# Antibody variants against a putative Micrococcaceae enzyme

The target is a putative enzyme related to lactoylglutathione lyase, from Micrococcaceae: MKIDQAHVLVNDQDAAKAFYTEVLGFEVETDFASGDFRWLALRAPGPDAGAALVLGRAEGAAVAFQNETRLAGMPAFVLTLTGGHEEFERIRARGAEVISEPQQQEYGGTDALINDTVGNIICLHQD

The starting antibody Fv, with its heavy and light chains each numbered sequentially: VH: EVQLVQSGAEVKKPGESLKISCKGSGYTFTDYYIGWVRQMPGKGLEWMGYIIPLVSVSRYSEKFKVQVTISADKSISTAYLQWSSLKASDTAMYYCARVGPLTQPAGSLYVWGQGTLVTVSS VL: DIVMTQTPLSLSVTPGQPASISCRSSQSLLVPHMLTQLHWYLQKPGQSPQLLIYEVSNRFSGVPDRFSGSGSGTDFTLKISRVEAEDVGVYYCMQSLFLRGTFGQGTKVEIK

Computed backbone of the complex, before any changes:
Amino acid sequence: MKIDQAHVLVNDQDAAKAFYTEVLGFEVETDFASGDFRWLALRAPGPDAGAALVLGRAEGAAVAFQNETRLAGMPAFVLTLTGGHEEFERIRARGAEVISEPQQQEYGGTDALINDTVGNIICLHQD
Amino acid sequence: EVQLVQSGAEVKKPGESLKISCKGSGYTFTDYYIGWVRQMPGKGLEWMGYIIPLVSVSRYSEKFKVQVTISADKSISTAYLQWSSLKASDTAMYYCARVGPLTQPAGSLYVWGQGTLVTVSS
Amino acid sequence: DIVMTQTPLSLSVTPGQPASISCRSSQSLLVPHMLTQLHWYLQKPGQSPQLLIYEVSNRFSGVPDRFSGSGSGTDFTLKISRVEAEDVGVYYCMQSLFLRGTFGQGTKVEIK
């Protein structure tokens, strides 16, 4: 079995779409709107893309949940950079705010953390 | 411009109730959490807990969760710390502090109130 | 609760000399892929505490670059490269893992 979709809260779906496509290079899988509802699903490019991310607008209690996870230092998800450090530097060059620089970790691999500008931190992992 | 202004010093007797306040200004109050920190005379800082004003949810450190109530009134941008029955051991300086923004320095206490001295003596 | 232990508890420093304060947690603050929630505060005499360093090593806005933080896991250090008279006060480390914070006991720094 594999995870086909996971949901991520964002505080602004338009800004999230821009960041995830323009800075991270994600591709739009579905962008459907009806009234105030919007289904925004993105996927990383290439054959090893993994799950789609459904970027849902945080409202009410979901805002408090998103804020608490961010304030605790928890990433919304971990993204493995198959292109290694060069891929990280391209993401930085496209405008990603780096919260924590790439550092080798005792649990394995190299982690960096970036701001997704829509209420989350993202861990960029290198094997 | 971002400020937390606390209510004035209090002198109380054991068994009395008390509610002290922390008013935020210069920012959108419901965008941030407010924490409370105790400092007993000549002692260090102690984390008490915090309030999430947007949803009126309070979280407490284990030591304080039956001793105090943390609350907020978002209509007047004010957080509260209150006791139903004060003890002499509640004599301390009490600070409120804003938990950092969602960017940096998130998770830290970077805006502090001036403190409220509470004296409980017979 | 995670206990934070600071050493030394008191430090007397000649102006212009370095100072180093250790902070040790009773359990690791390292959670894979998370930002480590370890912060440093200074309380100057008669004042509210002020943030110096957040998330191990980041200087807060307006904090001089003579202050630096480092460490991981259970062991963390605050360094002052050249102590000045204005650095007098009590320094606290604080962990806020899962927003369940605890402070160290404090380290009093005095000028000789």
């Amino acid at each position: 079995m594999k995870i086909d979709q996971a949901h991520v809260l964002v505080n602004d779906q338009d800004a999230a779409k821009a960041f995830y496509t323009e800075v991270l290079g994600f591709e739009v899988e579905t962008d459907f709107a009806s009234g105030d509802f919007r289904w925004l699903a993105l996927r990383a490019p290439g054959p090893d893309a993994g799950a789609a991310l459904v970027l849902g607008r945080a409202e009410g209690a979901a805002v408090a949940f998103q804020n608490e996870t961010r304030l605790a230092g928890m990433p919304a998800f971990v993204l493995t950079l198959t292109g290694g450090h060069e891929e990280f530097e391209r993401i930085r060059a496209r405008g990603a705010e780096v919260i924590s620089e790439p550092q080798q970790q005792e649990y394995g691999g190299t982690d960096a953390l970036i701001n997704d500008t829509v209420g989350n931190i993202i861990c960029l992992h290198q094997d | 411009e971002v400020q937390l202004v606390q209510s004035g010093a209090e002198v109380k007797k054991p068994g009395e109730s008390l509610k002290i306040s922390c008013k935020g200004s210069g920012y959108t109050f419901t965008d941030y959490y407010i924490g409370w920190v105790r400092q007993m005379p000549g002692k260090g800082l102690e984390w008490m807990g915090y309030i999430i004003p947007l949803v009126s949810v309070s979280r407490y450190s284990e030591k304080f969760k039956v001793q105090v109530t943390i609350s907020a009134d978002k209509s007047i941008s004010t957080a509260y710390l209150q006791w139903s029955s004060l003890k002499a051991s509640d004599t301390a300086m009490y600070y409120c502090a804003r938990v950092g923004p969602l960017t940096q320095p998130a998770g830290s206490l970077y805006v502090w109130g001036q403190g409220t001295l509470v004296t409980v003596s017979s | 609760d995670i206990v934070m232990t600071q050493t030394p508890l008191s430090l007397s420093v000649t102006p212009g000399q370095p100072a180093s304060i250790s902070c040790r947690s009773s359990q690791s603050l390292l959670v894979p892929h998370m930002l480590t929630q370890l912060h440093w505060y200074l309380q100057k005499p008669g004042q509210s505490p002020q943030l110096l360093i957040y998330e191990v090593s980041n200087r807060f806005s307006g904090v001089p670059d003579r202050f630096s933080g480092s460490g991981s896991g259970t062991d963390f250090t605050l360094k002052i490269s050249r102590v000045e008279a204005e650095d007098v006060g009590v320094y606290y480390c604080m962990q806020s893992l899962f927003l369940r914070g605890t402070f160290g006991q404090g380290t009093k720094v005095e000028i000789k």

All structures and binding effects here are computed estimates that would need confirming by experiment.

1. Light H33T replaces a CDR-L1 histidine that rests against target V78, C123 and H125 and hydrogen-bonds to target D111 and, through its backbone, Y107. The variant is likely a far poorer binder than the starting design, which remains the template, our best design so far. It cannot be placed reliably on the target, and threonine is probably too short to span the histidine's contacts.

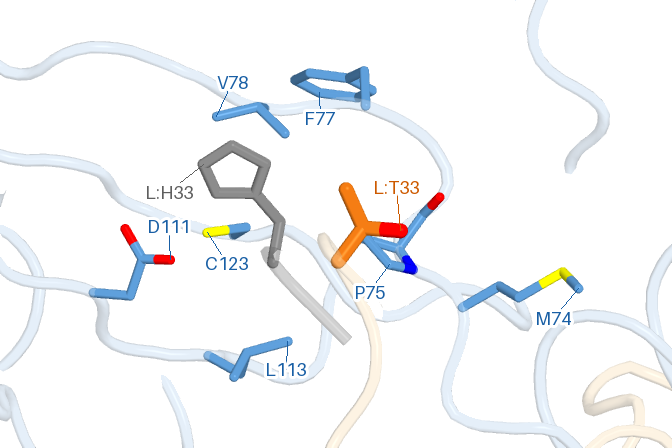
Light H33T laid onto the template's pose, with the old side chain gray, the new one orange and target residues, including V78, D111 and C123, blue. Each close-up shows one of several predicted models, with close polar atoms joined by dashes; the text goes by what most predictions agree on, which may be fewer bonds.

2. Heavy L102F changes a CDR-H3 leucine that lies against N67, R70 and L71 on a target helix, with a backbone hydrogen bond to R70. My read is a probable loss in affinity. The new contacts are uncertain, but a rigid ring may fit this template less comfortably than leucine.

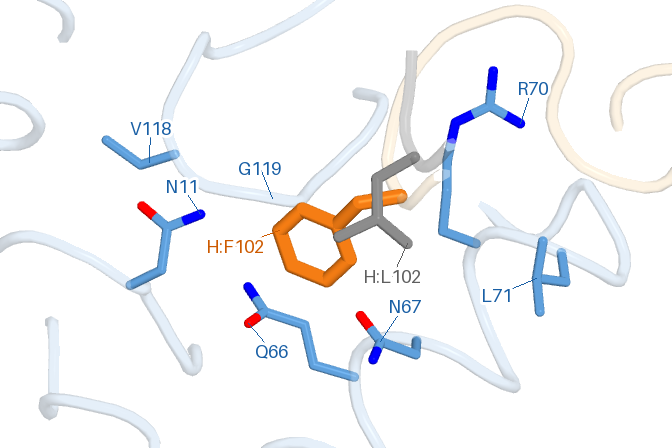
Heavy L102F beside target N67, R70 and L71.

3. Heavy G100A adds a methyl group to a CDR-H3 glycine that only grazes target L71. Swap it in and the binder is predicted to end up weaker. No dependable pose emerges, so I can only suggest that the loop has little room to adjust in this template.

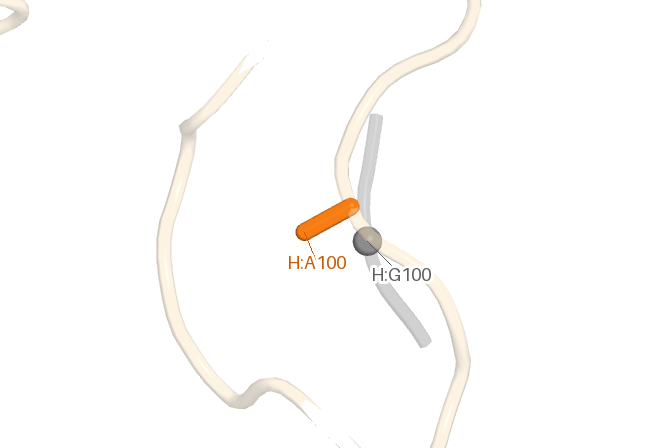
Heavy G100A, with no target residue near enough to draw.

4. Heavy L54F and light L30D replace two leucines, the first touching target V63 from CDR-H2, the second touching target E106 and Y107 from CDR-L1. Together they likely make a much poorer binder, with no clear placement on the target. Aspartate could repel E106, or phenylalanine could crowd V63, but the pair doesn't separate these effects.

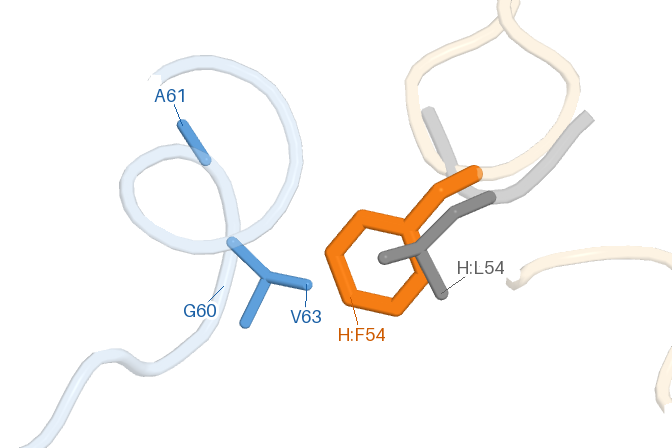
Heavy L54F near target G60, A61 and V63.

5. Light H33M and light Q37F alter the histidine bonded to target D111 and a CDR-L1 glutamine resting on target A72. I read this as probably a large loss in affinity. The binding geometry is unresolved. Methionine cannot donate histidine's hydrogen bond and phenylalanine adds bulk, so either could contribute.

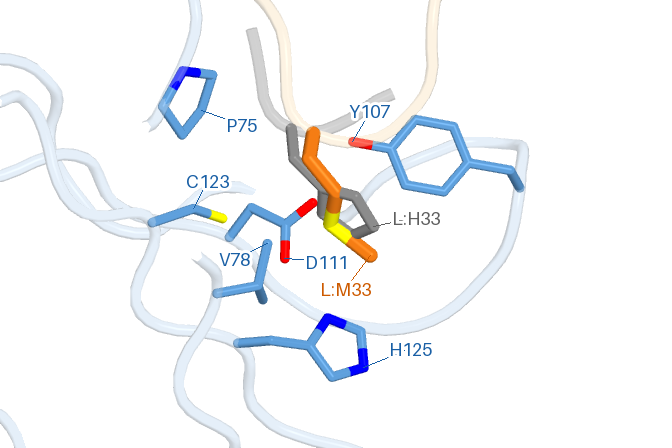
Light H33M among target V78, Y107, D111, C123 and H125.

6. Heavy R59H replaces the CDR-H2 arginine that forms a salt bridge with target E68. With histidine there, the binder is expected to be weaker. There is no trustworthy pose to inspect, but a shorter, mostly neutral side chain would be a poorer partner for the glutamate.

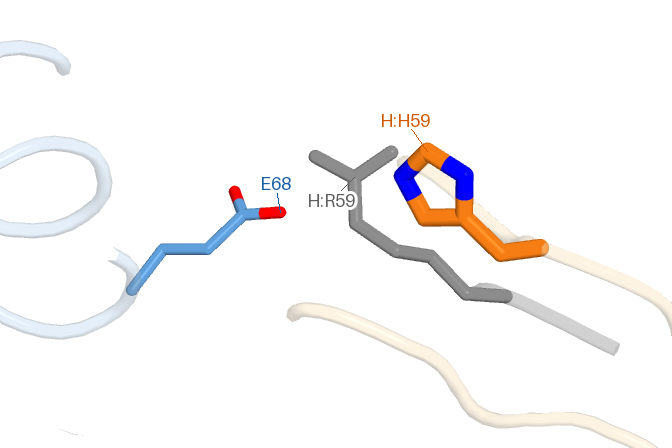
Heavy R59H with target E68.

7. Heavy Y50F removes the hydroxyl through which this CDR-H2 tyrosine hydrogen-bonds to target E68. The result is likely a poorer binder than the template. Although its contacts are uncertain, the ring is retained, which points to the missing hydrogen bond as the cause.

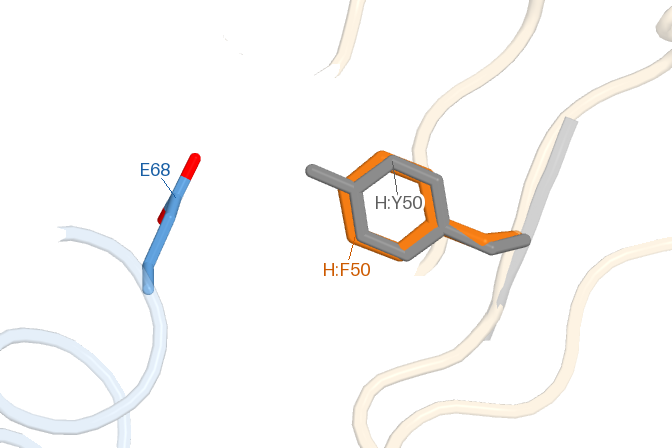
Heavy Y50F with target E68.

8. Heavy Y33A trims a CDR-H1 tyrosine that presses on target E68 and L71 and hydrogen-bonds to the backbone of target A64 and E68. My read is probably a large gain in affinity, and this variant becomes the template. Alanine only brushes L71, while heavy I52 now reaches target E68 and heavy V55 takes over from heavy L54 against target V63. Light L35 loses its hold on target G73. The tyrosine, for all its contacts, may have kept neighboring residues from settling against the helix.

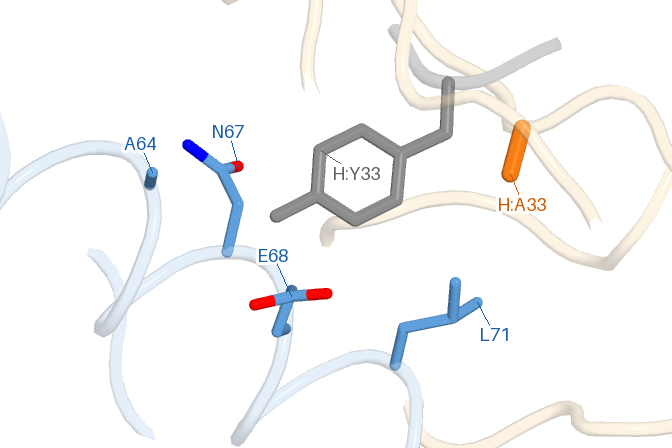
Heavy Y33A beside target A64, N67, E68 and L71.

9. Heavy T103S removes a methyl group from a CDR-H3 threonine in faint contact with target R70 and N115. Swap it in and predicted binding stays about the same, so the template keeps threonine. Serine skims target E97 and I99, and heavy I52 picks up target N67. Such a marginal position probably has little use for the methyl.

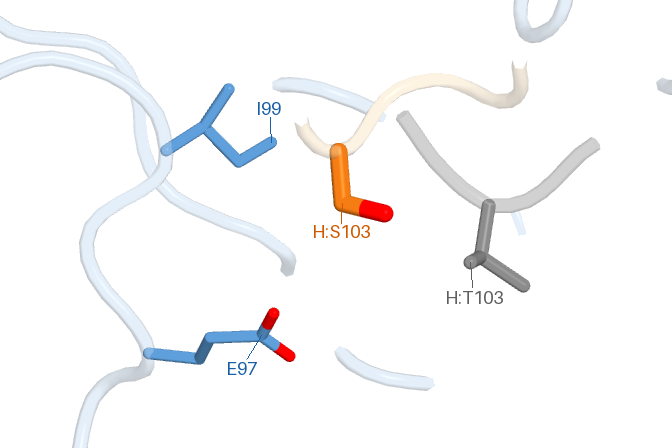
Heavy T103S near target E97 and I99, with the template laid onto the variant's pose.

10. Heavy G100A returns, now alongside heavy A33, at a glycine that still grazes target L71. It is likely on par with the template and is not carried forward. Alanine also just brushes L71, and heavy I52 replaces heavy V99 against that residue. Heavy L102 loses its bond to target R70, and heavy P105 leaves target I99. The contrast with variant 3 suggests that removing the tyrosine gives the loop room to adapt.

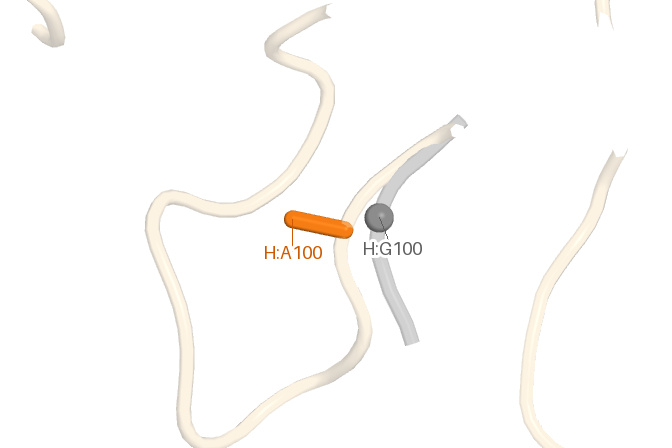
Heavy G100A, with no target residue within drawing distance.

11. Heavy P105L and light L99Q change a CDR-H3 proline lying on target I99 and I121 and a CDR-L3 leucine lying on target L71 and A72. Here I expect a large loss in affinity. The new leucine finds no lasting contact, while the glutamine still meets L71 and A72. Heavy I52 gains helix contacts, but heavy V99, heavy L102 and light M34 each lose an interaction. Losing proline's rigidity, putting a polar amide on a hydrophobic patch, or both could be responsible.

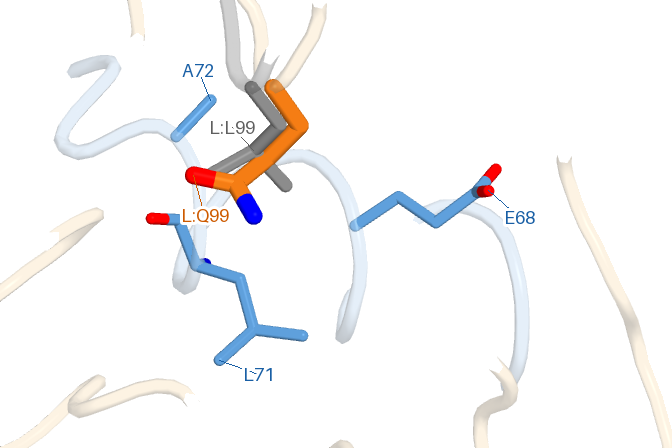
Light L99Q beside target E68, L71 and A72.

12. Heavy R59L and light M34L replace the arginine paired with target E68 and a CDR-L1 methionine lying along target G73 and M74. With both swapped in, the binder is predicted to be far weaker, and its pose is uncertain. Leucine cannot form the salt bridge, echoing variant 6, but a branched side chain at light 34 may also fit the target loop badly.

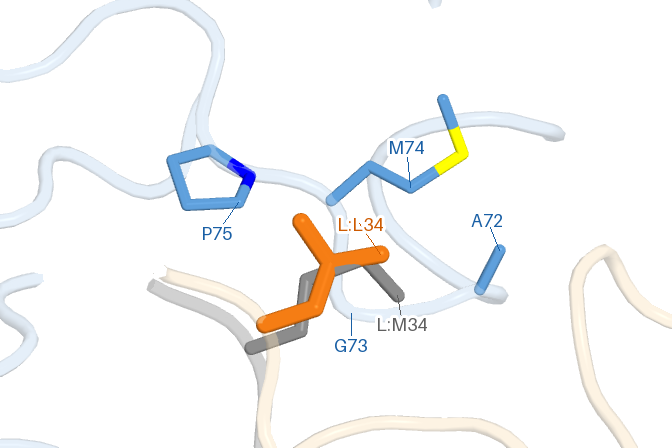
Light M34L beside target A72, G73, M74 and P75.

13. Light H33W puts a larger ring where histidine meets target V78, Y107, D111, C123 and H125. This is likely a far poorer binder than the template. Tryptophan keeps V78, C123 and the backbone bond to Y107, but loses H125 and the hydrogen bond to D111. Elsewhere, heavy Q104 gains a bond to the backbone of target I99, and heavy L102 loses its bond to target R70. The site seems to need histidine's particular size and polar geometry.

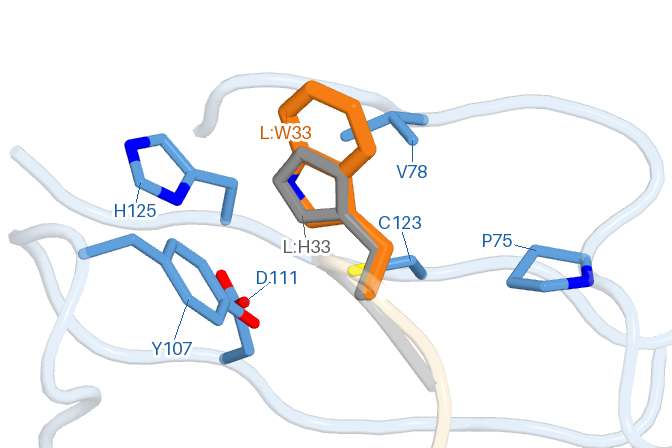
Light H33W among target V78, Y107, D111, C123 and H125.

14. Heavy L102W enlarges a leucine whose only interaction in this template is a backbone hydrogen bond to target R70. My read is probably no real difference in affinity, and the template stands. Tryptophan makes no stable contact, and heavy V99, heavy P105 and light M34 lose some packing. Unlike in variant 2, the leucine side chain is already off the helix, which may explain why bulk is tolerated.

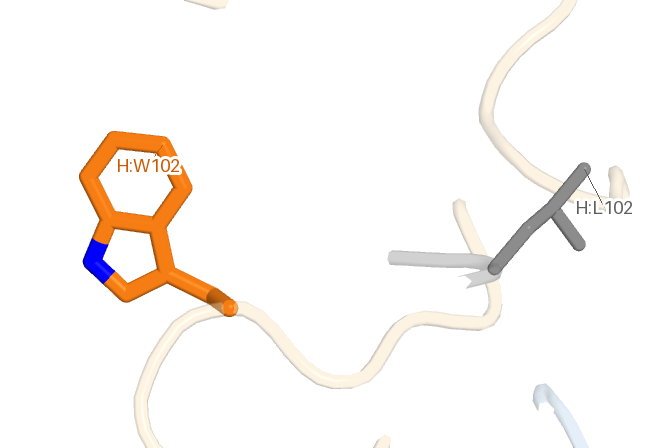
Heavy L102W, with the template laid onto the variant's pose and no target residue near enough to draw.

15. Light L35K replaces a CDR-L1 leucine that sits against target S100 and L113. Swap it in and the binder is predicted to end up stronger, making this the template. Lysine keeps the L113 contact and adds a hydrogen bond to target Q103, although heavy L102 loses its bond to target R70. Its hydrocarbon stem plausibly stands in for leucine while its amine reaches a polar partner.

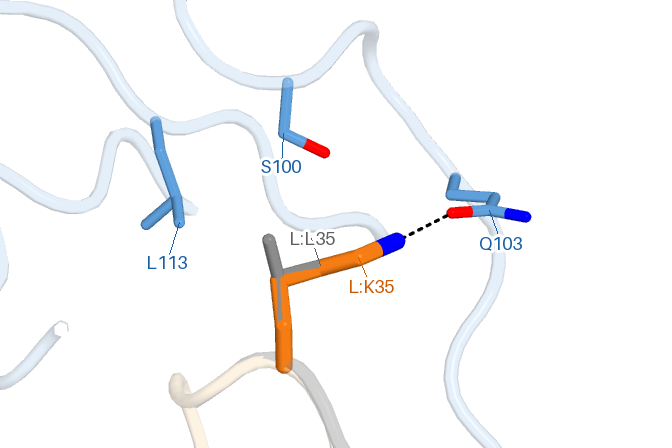
Light L35K with target S100, Q103 and L113.

16. Heavy D31Q and heavy T103S change a CDR-H1 aspartate that skims target R70 and L71 and a threonine that now skims target E97. The pair likely makes a better binder, and both are kept. Heavy Q31 hydrogen-bonds to R70 through its backbone, while serine lightly touches target E97 and I99. The new bond may help, but it doesn't explain a preference for glutamine's side chain, and neither substitution is tested alone on this template.

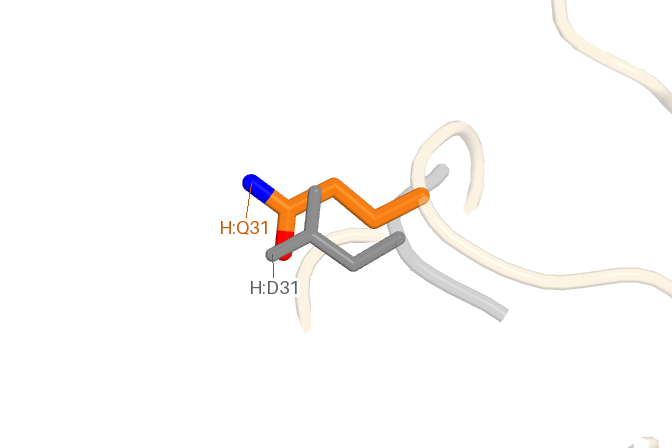
Heavy D31Q, with no target residue close enough to show.

The best design overall carries heavy D31Q, Y33A and T103S plus light L35K, and is predicted to bind far better than the start, with a confidently modelled interface: VH: EVQLVQSGAEVKKPGESLKISCKGSGYTFTQYAIGWVRQMPGKGLEWMGYIIPLVSVSRYSEKFKVQVTISADKSISTAYLQWSSLKASDTAMYYCARVGPLSQPAGSLYVWGQGTLVTVSS VL: DIVMTQTPLSLSVTPGQPASISCRSSQSLLVPHMKTQLHWYLQKPGQSPQLLIYEVSNRFSGVPDRFSGSGSGTDFTLKISRVEAEDVGVYYCMQSLFLRGTFGQGTKVEIK

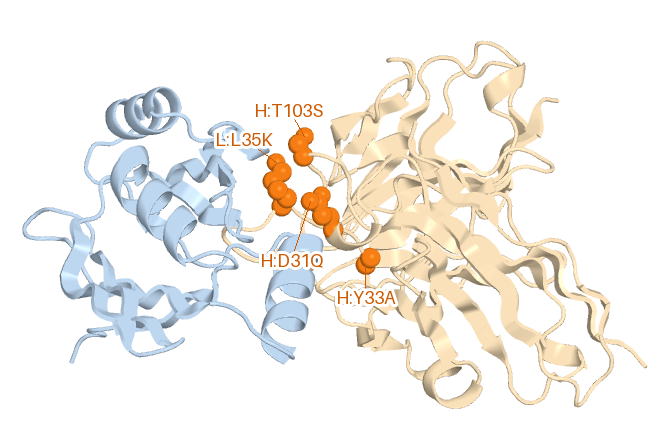
The final complex, with the target pale blue, the binder pale orange and side chains that differ from the start as orange spheres.

So what does this target want? The predictions favor two anchors. One is histidine at light 33, fitted against target V78, C123 and H125 and bonded to target D111. The other is tyrosine at heavy 50 with arginine at heavy 59, offering target E68 a hydroxyl and a positive charge. Every variant that alters either anchor is predicted to bind worse.

Around them, the predictions favor a small alanine over tyrosine at heavy 33, beside the target helix, and a long, amine-tipped lysine at light 35 to reach target Q103. Heavy Q31 and S103 are favored as a pair. Light L30, M34 and L99 supply nonpolar packing and look worth keeping, though each is changed only alongside another substitution. Be wary of an acid near target E106 or a polar group against target L71 and A72. Once heavy 33 is small, the single substitutions tried at heavy 100, 102 and 103 make little predicted difference, so extra bulk in that stretch of CDR-H3 seems to offer little.